The target is a HAD family hydrolase from Pseudomonadota, and the sequence here may be just one domain of it.

Target sequence: MRLALFDLDNTLLAGDSDHSWGEWLCQRGLVDAAEYQARNDAFYADYVAGKLDVRAYQAFTQAILGRTEMAQLETWHRQFMQEVIEPIVLAKGEALLAEHRAAGDRLVIITATNRFVTGPIAERLGVETLIATECEMRDGRYT

Starting design, a 90-residue minibinder: MERKLVGQQIFKGRIVIYYYSVLEKREAELGKKIAILEVVNYDAETGEELGSEEFEVEVFPEDEEDEEILFNEENLKKLYQAIQKIKKKQ

Predicted complex (target, then binder):
């Protein structure tokens, strides 16, 4: 039995899901756009340059999760899926997933992006096993 | 092909070492490769090798994401646990 291990961003998606989430929040006015947009873009630039401060970035992304009710986050993410993610799902990636699924291979998505952003994406792609960065939760809520 | 140490951890009195080696690259639209993930367990007090397991994986990185970013220690631990769950369902 073979594992088929897929990177998510720029492999199954035509873009970066984590940066896109931050951009979407800004476009919807759900965060303080001036500061949030500047930090989100700076982290993305660092990522592209191969010098991302992973700890600083994780703290940045977790902050919005920690101050927002889970039901609201889920509602926002459903809209994000429709507006941003669905248009950038790569047909070649879906075909490859389907080919390996039909062959009986075990599909795994592995990503450096957190589970909140990527969990619904993995579900949309029909991939049961997702290895993503975890954000700390307490009492059913991000901290 | 030479194997690369990509991670290690201490877990329940064991030192767990992860090796990764690329067996072949296939020219496909997504640039896939076939690799071996090897997990070796040592007794943390004596250093004795307790056993090893190997997993053949087909890996689909397009580019731009460094293997180091994807195969970090936390992700390798989760991958090992996920593989064990998959084996139990067989």

The site centres on the target strand running from Arg2 to Phe6, flanked by a helix bearing Leu96 and His100 and by strands bearing Ile110 and Ile131. The binder pairs its fourth strand with the first of these strands and lays two helices alongside. All structures are models, and every effect on binding is a computational judgement of the predicted interface, with nothing measured.

Each step mutates the best design so far, called the parent sequence, and is compared with it.

## Step 1: E58H and N75D

Binder Glu58, in the pairing strand, forms a salt bridge with target Arg2, while Asn75, in the second helix, touches target Ile110 and Ile131 and hydrogen-bonds to the Thr111 backbone. Together, E58H and N75D are expected to leave affinity about unchanged, so neither is kept. His58 trades Arg2 for target His100, and Asp75 retains only Ile110. The lost polar contacts seem dispensable, or are offset by new packing.

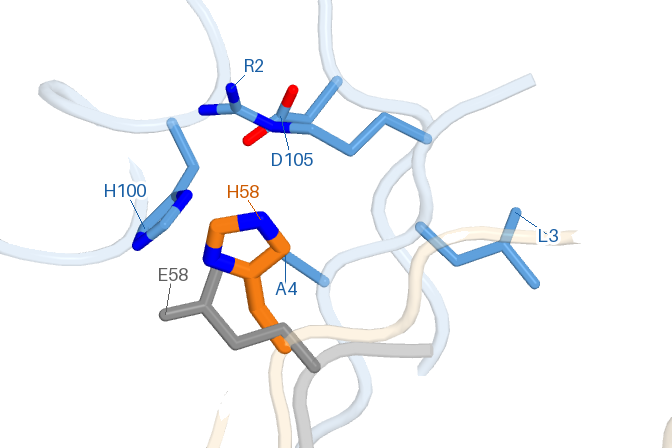
E58H near target Arg2, Leu3 and His100, with the old side chain gray, the new one orange and target residues blue. Each close-up shows one of several predicted models, with close polar atoms joined by dashes; some don't hold up in repeat predictions, and the text doesn't count them.

## Step 2: L30F and E56D

The binder's loop residue Leu30 rests on target Leu96, and Glu56, in the pairing strand, forms a salt bridge with target Arg2. This pair of mutations is expected to enhance affinity greatly, and the variant becomes the parent sequence. Phe30 reaches target Lys92 as well as Leu96, while Asp56 lies against Arg2 and makes a backbone hydrogen bond with Leu3. Broader coverage of the target helix and better strand pairing could both contribute.

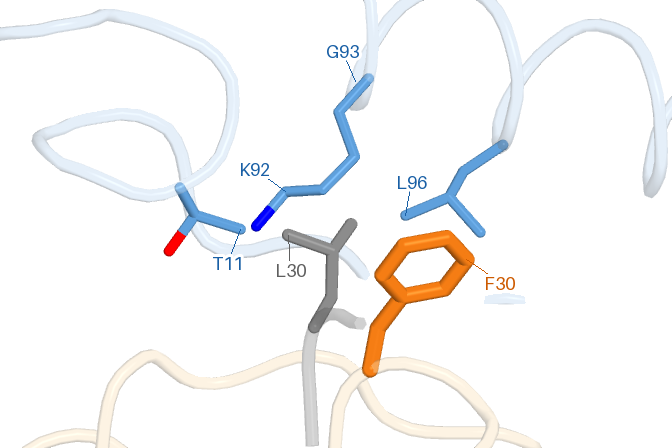
L30F beside target Thr11, Lys92, Gly93 and Leu96.

## Step 3: D56E and L70W

Binder Asp56 contacts target Arg2 and Leu3, and Leu70, in the first helix, sits against target Asp7 and Ile110. The prediction for D56E with L70W is reduced affinity, and the parent sequence stays. Glu56 keeps the same contacts. Trp70 adds target Leu5 and Phe6, but binder Asn75 loses Ile110 and Leu79 loses Leu5, suggesting that the bulky indole crowds out its neighbours.

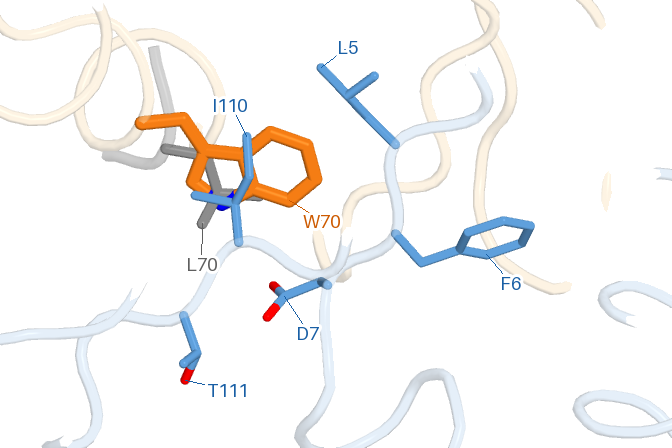
L70W among target Leu5, Phe6, Asp7 and Ile110.

## Step 4: D56R and Q90E

Binder Asp56 again starts against target Arg2 and Leu3, while Gln90, at the binder's C-terminus, only grazes target Arg106. These mutations are expected to reduce affinity and are dropped. Glu90 gains a salt bridge with Arg106, but Arg56 puts a positive charge near Arg2, and the binder shifts, with Phe55 replacing Val57 against target Leu3. Charge repulsion may be unsettling the strand pairing.

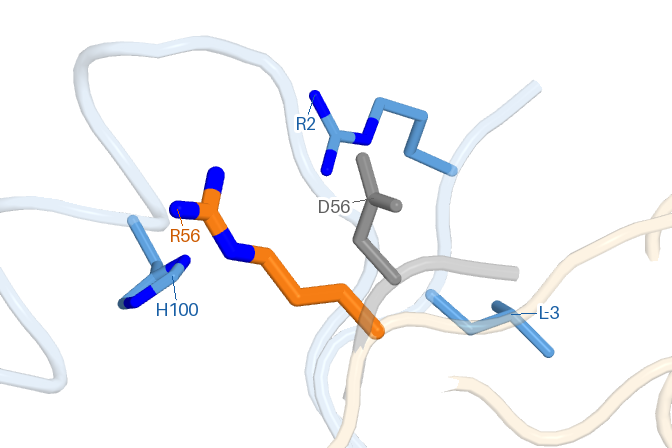
D56R near target Arg2, Leu3 and His100, with the old binder superposed on the new pose.

## Step 5: F30L, F60G, E62F and I86V

Binder Phe30 covers target Lys92 and Leu96. Phe60 pairs through its backbone with target Leu5 and Asp7 and sets its ring against Phe6, Leu96 and His100. Binder Glu62 brushes the target's Asp7 loop, and Ile86 touches Arg106.

Affinity is expected to fall with these four mutations, so they are set aside. The binder moves, and Gly60 holds only a backbone hydrogen bond to target Thr11. Leu30 loses Leu96, Phe62 makes little contact and Val86 adds Met1. Stripping both rings from Leu96 is a plausible cause, though neither is tested alone here.

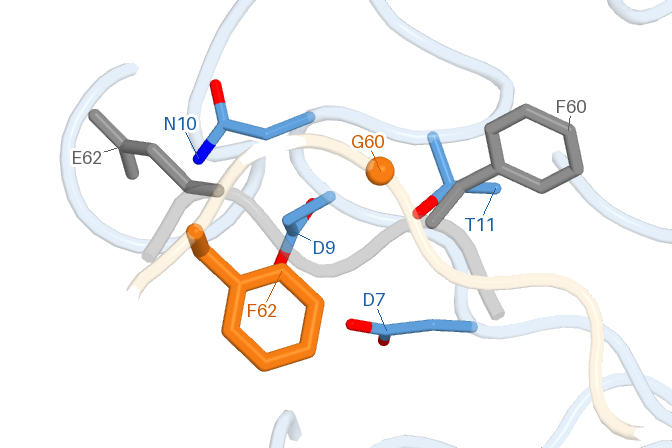
F60G and E62F by target Asp7, Asn10 and Thr11, with the old binder overlaid on the new pose.

## Step 6: F60Y

F60Y adds a hydroxyl to the binder ring lying against target Phe6, Leu96 and His100. This single mutation is expected to enhance affinity and joins the parent sequence. Tyr60 preserves the packing and backbone pairing and adds a hydrogen bond to His100. That probably explains the gain: tyrosine suits a hydrophobic patch with a polar partner at its rim.

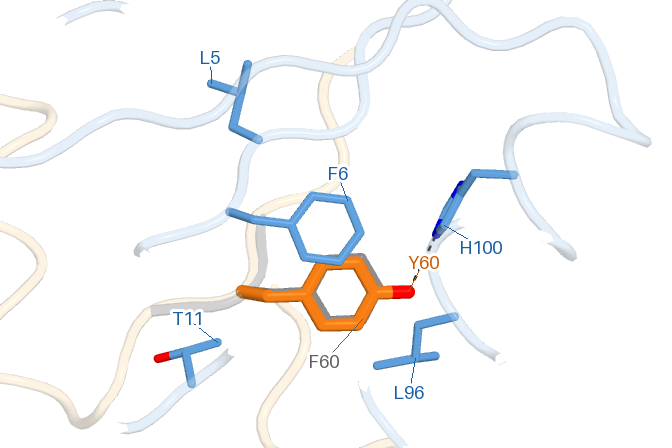
F60Y with target Phe6, Leu96 and His100.

## Step 7: E62K and D66L

Binder Glu62 touches target Asn10, and both it and Asp66, in the first helix, lie near the like-charged target Asp7. Replacing the two acids is expected to make little difference to affinity, and the parent sequence stands. Lys62 still touches Asn10, and Leu66 meets target Phe6, Asp7 and Ile110. The contacts look better on paper and do not explain the flat result.

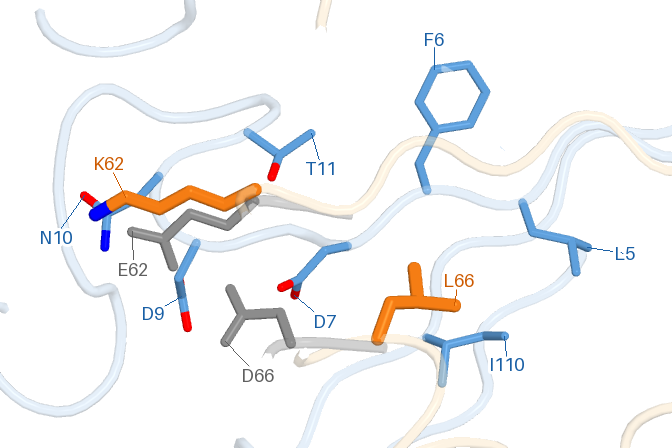
E62K and D66L around target Phe6, Asp7, Asn10 and Ile110.

## Step 8: D66K

D66K alone reverses the charge of binder Asp66, near target Asp7. Predicted affinity holds roughly level, and the mutation is not adopted. Lys66 lies against target Tyr47 and forms no salt bridge with Asp7, so merely removing this repulsion appears to be worth little.

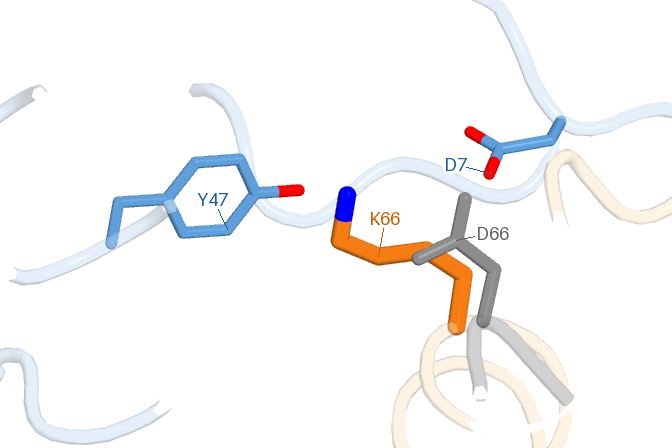
D66K with target Asp7 and Tyr47.

## Step 9: Y60D

Y60D puts a small acid in place of binder Tyr60, which pairs with the target strand and contacts Phe6, Leu96 and His100. A large drop in affinity is expected, and tyrosine stays. Asp60 ends up at target Asn10 and Thr11, while binder Asp56 switches its backbone partner from Leu3 to Leu5. Aspartate cannot cover the hydrophobic patch, and the strand slips, suggesting that the ring helps fix its register.

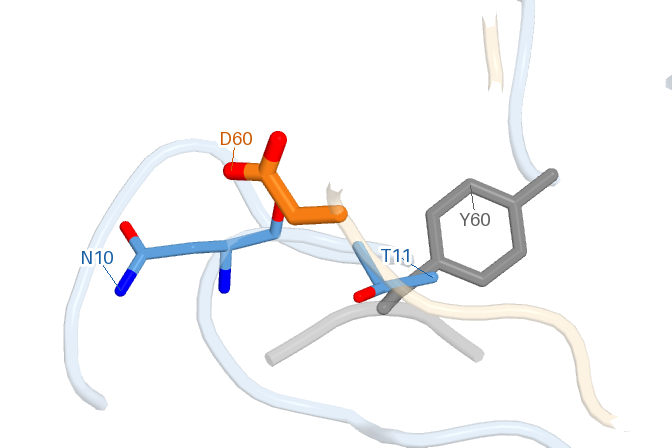
Y60D near target Asn10 and Thr11, with the old binder superposed on the new pose.

## Step 10: F11I, E58T, P61A and D66K

Binder Phe11, in the first strand, has no steady target contact, and Pro61 only skims target Asp7 and Thr11. Binder Glu58 pairs with target Leu3 and Leu5, touches His100 and forms a salt bridge with Arg2, while Asp66 sits near Asp7.

The combination is expected to enhance affinity, and all four mutations enter the parent sequence. Thr58 gives up Arg2 but keeps the pairing and His100, Lys66 now forms a salt bridge with Asp7, and Ile11 and Ala61 add no contacts. Threonine's preference for strands may help. D66K was neutral alone, so any benefit from it presumably depends on the other mutations.

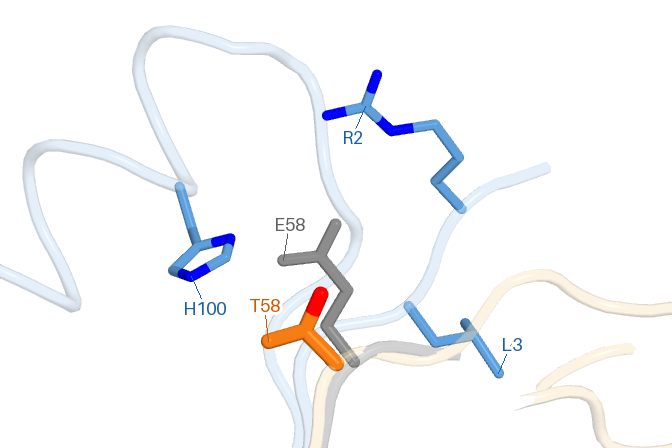
E58T beside target Arg2, Leu3 and His100.

## Step 11: I15T, F30L, D56E and Y60D

Binder Ile15 has no lasting target contact, whereas Phe30 now spans target Thr11, Leu90, Lys92, Gly93 and Leu96. Binder Asp56 pairs with target Leu3, and Tyr60 occupies the Phe6 patch. This set is expected to reduce affinity sharply and is discarded. Thr15 makes no contact, Leu30 hardly reaches Lys92, and Asp60 turns to Thr11. Glu56 gains a salt bridge with Arg2, but much of the strand contact is lost. Given step 9, Y60D could account for most of this.

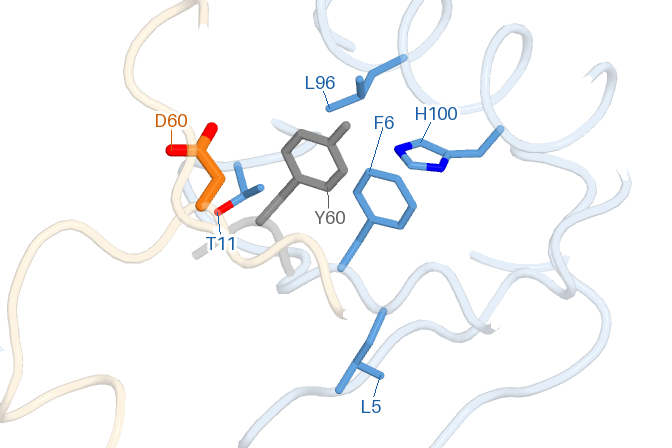
Y60D with target Phe6, Thr11, Leu96 and His100.

## Step 12: F30K and L79I

Binder Phe30 covers the target surface around Lys92 and Leu96, and Leu79, in the second helix, nestles among target Leu5, Val108 and Ile131. With both mutated, affinity is expected to decline, so the parent sequence is retained. Lys30 finds no stable partner, perhaps because it is a poor match for a largely nonpolar spot beside another lysine. The β-branched Ile79 keeps Ile131 but exchanges Leu5 and Val108 for Ile110. Either loss could matter.

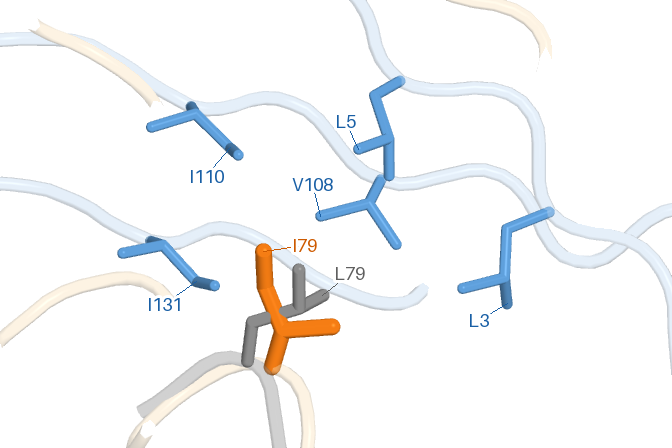
L79I among target Leu5, Val108, Ile110 and Ile131.

## Step 13: F30Y, Y60K, N75M and K78V

Binder Phe30 and Tyr60 both touch target Leu96. In the binder's second helix, Asn75 contacts target Ile110 and Ile131, and Lys78 touches Ile131 and hydrogen-bonds to the Ala132 backbone. The four mutations are expected to reduce affinity severely, and none is carried forward. The model cannot place this binder reliably, leaving no contacts to interpret. Earlier steps make the charged residue at position 60 a suspect, but the others are not cleared.

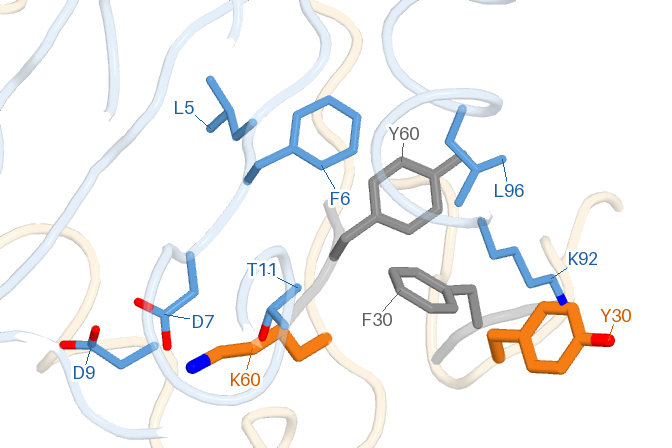
Y60K and F30Y near target Phe6, Lys92 and Leu96, with the variant laid onto the earlier design's pose.

## Step 14: T58E and V59P

Binder Thr58 pairs with target Leu3 and Leu5 and touches His100, and Val59 rests on Leu5. Much lower affinity is expected from this pair, and the parent sequence is unchanged. The binder shifts, neither new residue holds a contact, and Phe30 leaves the target helix. Glutamate was tolerated at 58 earlier, so proline is the likelier cause: it lacks an amide hydrogen and distorts strands.

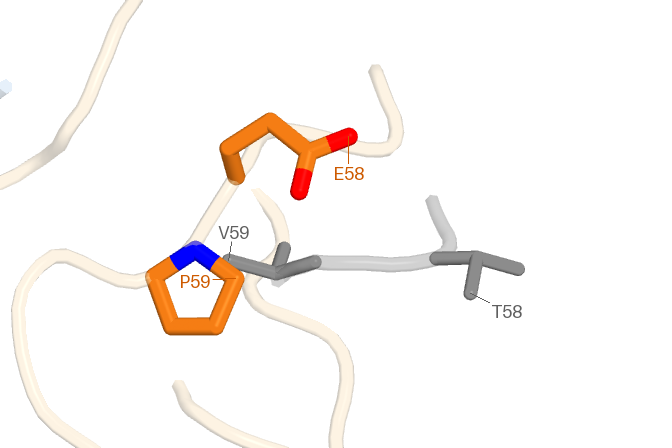
T58E and V59P, with the old binder overlaid on the new pose and no target residue near enough to draw.

## Step 15: Y60L, K66E, L70A and L79M

Binder Tyr60 hydrogen-bonds to target His100, and Lys66 forms a salt bridge with Asp7. Binder Leu70 touches target Asp7, Ile110 and Thr111, while Leu79 touches Leu5, Val108 and Ile131. Here the expectation is a steep reduction in affinity, and the variant is dropped. Leu60 keeps the pairing, Phe6 and Leu96 but loses His100. Glu66 faces target Asp7, Asp9 and Asp16, Ala70 loses Asp7, and Met79 retains only Leu5. Thinner packing and charge repulsion probably add up.

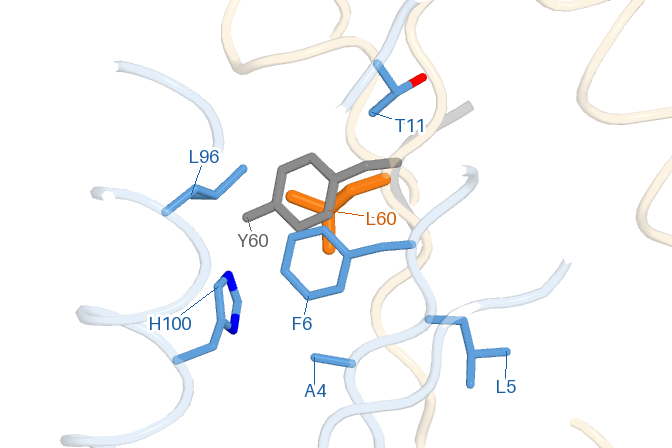
Y60L against target Phe6, Leu96 and His100.

## Step 16: L70P

Binder Leu70 sits against target Asp7, Ile110 and Thr111. L70P is expected to reduce affinity, so leucine remains. Pro70 touches only Ile110 and may also disturb the binder's first helix. Taken with the tryptophan and alanine variants, which carried other mutations, this suggests that a medium-sized aliphatic side chain fits best.

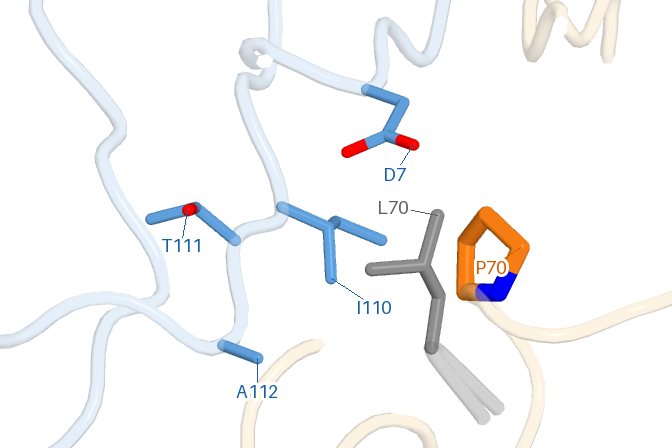
L70P beside target Asp7, Ile110 and Thr111.

## Step 17: K78R and I86K

Binder Lys78 contacts target Ile131 and the Ala132 backbone, and Ile86, further along the same helix, touches target Met1 and Arg106. No appreciable change in affinity is expected, and neither mutation is kept. Arg78 adds a salt bridge with target Glu134 but approaches Arg115, while Lys86 gains one with Glu128 and loses Met1. These peripheral gains and costs may simply cancel.

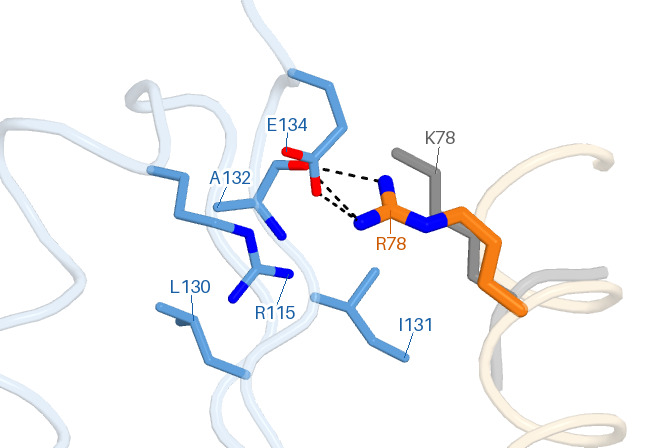
K78R with target Arg115, Ile131, Ala132 and Glu134.

## What the predictions favor

The best design comes from step 10 and carries F11I, L30F, E56D, E58T, F60Y, P61A and D66K. Its interface is modelled with confidence, and its predicted affinity is far higher than that of the starting design.

Final sequence: MERKLVGQQIIKGRIVIYYYSVLEKREAEFGKKIAILEVVNYDAETGEELGSEEFDVTVYAEDEEKEEILFNEENLKKLYQAIQKIKKKQ

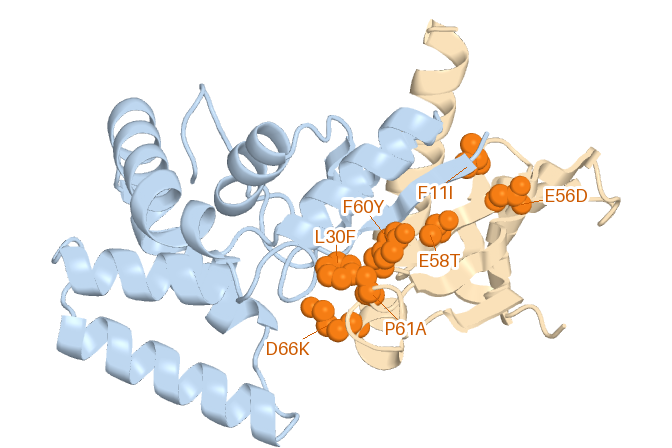
The final complex, with the target pale blue, the binder pale orange and side chains that differ from the start as orange spheres.

The predictions favor an unbroken binder strand from position 56 to 60, paired with target Leu3, Leu5 and Asp7, with valines at 57 and 59 packing on the two leucines. The clearest preference is for tyrosine at binder position 60, covering target Phe6 and Leu96 and hydrogen-bonding to His100. Phenylalanine at 30 extends that cover along the target helix, although it was never tested alone. On the other flank, leucines at binder positions 70 and 79 suit the hydrophobic surface of target Leu5, Val108, Ile110 and Ile131.

Added salt bridges are no dependable route to higher predicted affinity, though binder Lys66 complements target Asp7 in the best design. The models argue against small or charged residues at binder position 60 and proline in the pairing strand or at 70. More tentatively, since these came with other mutations, they disfavor lysine at 30, tryptophan at 70, and arginine at 56 facing target Arg2.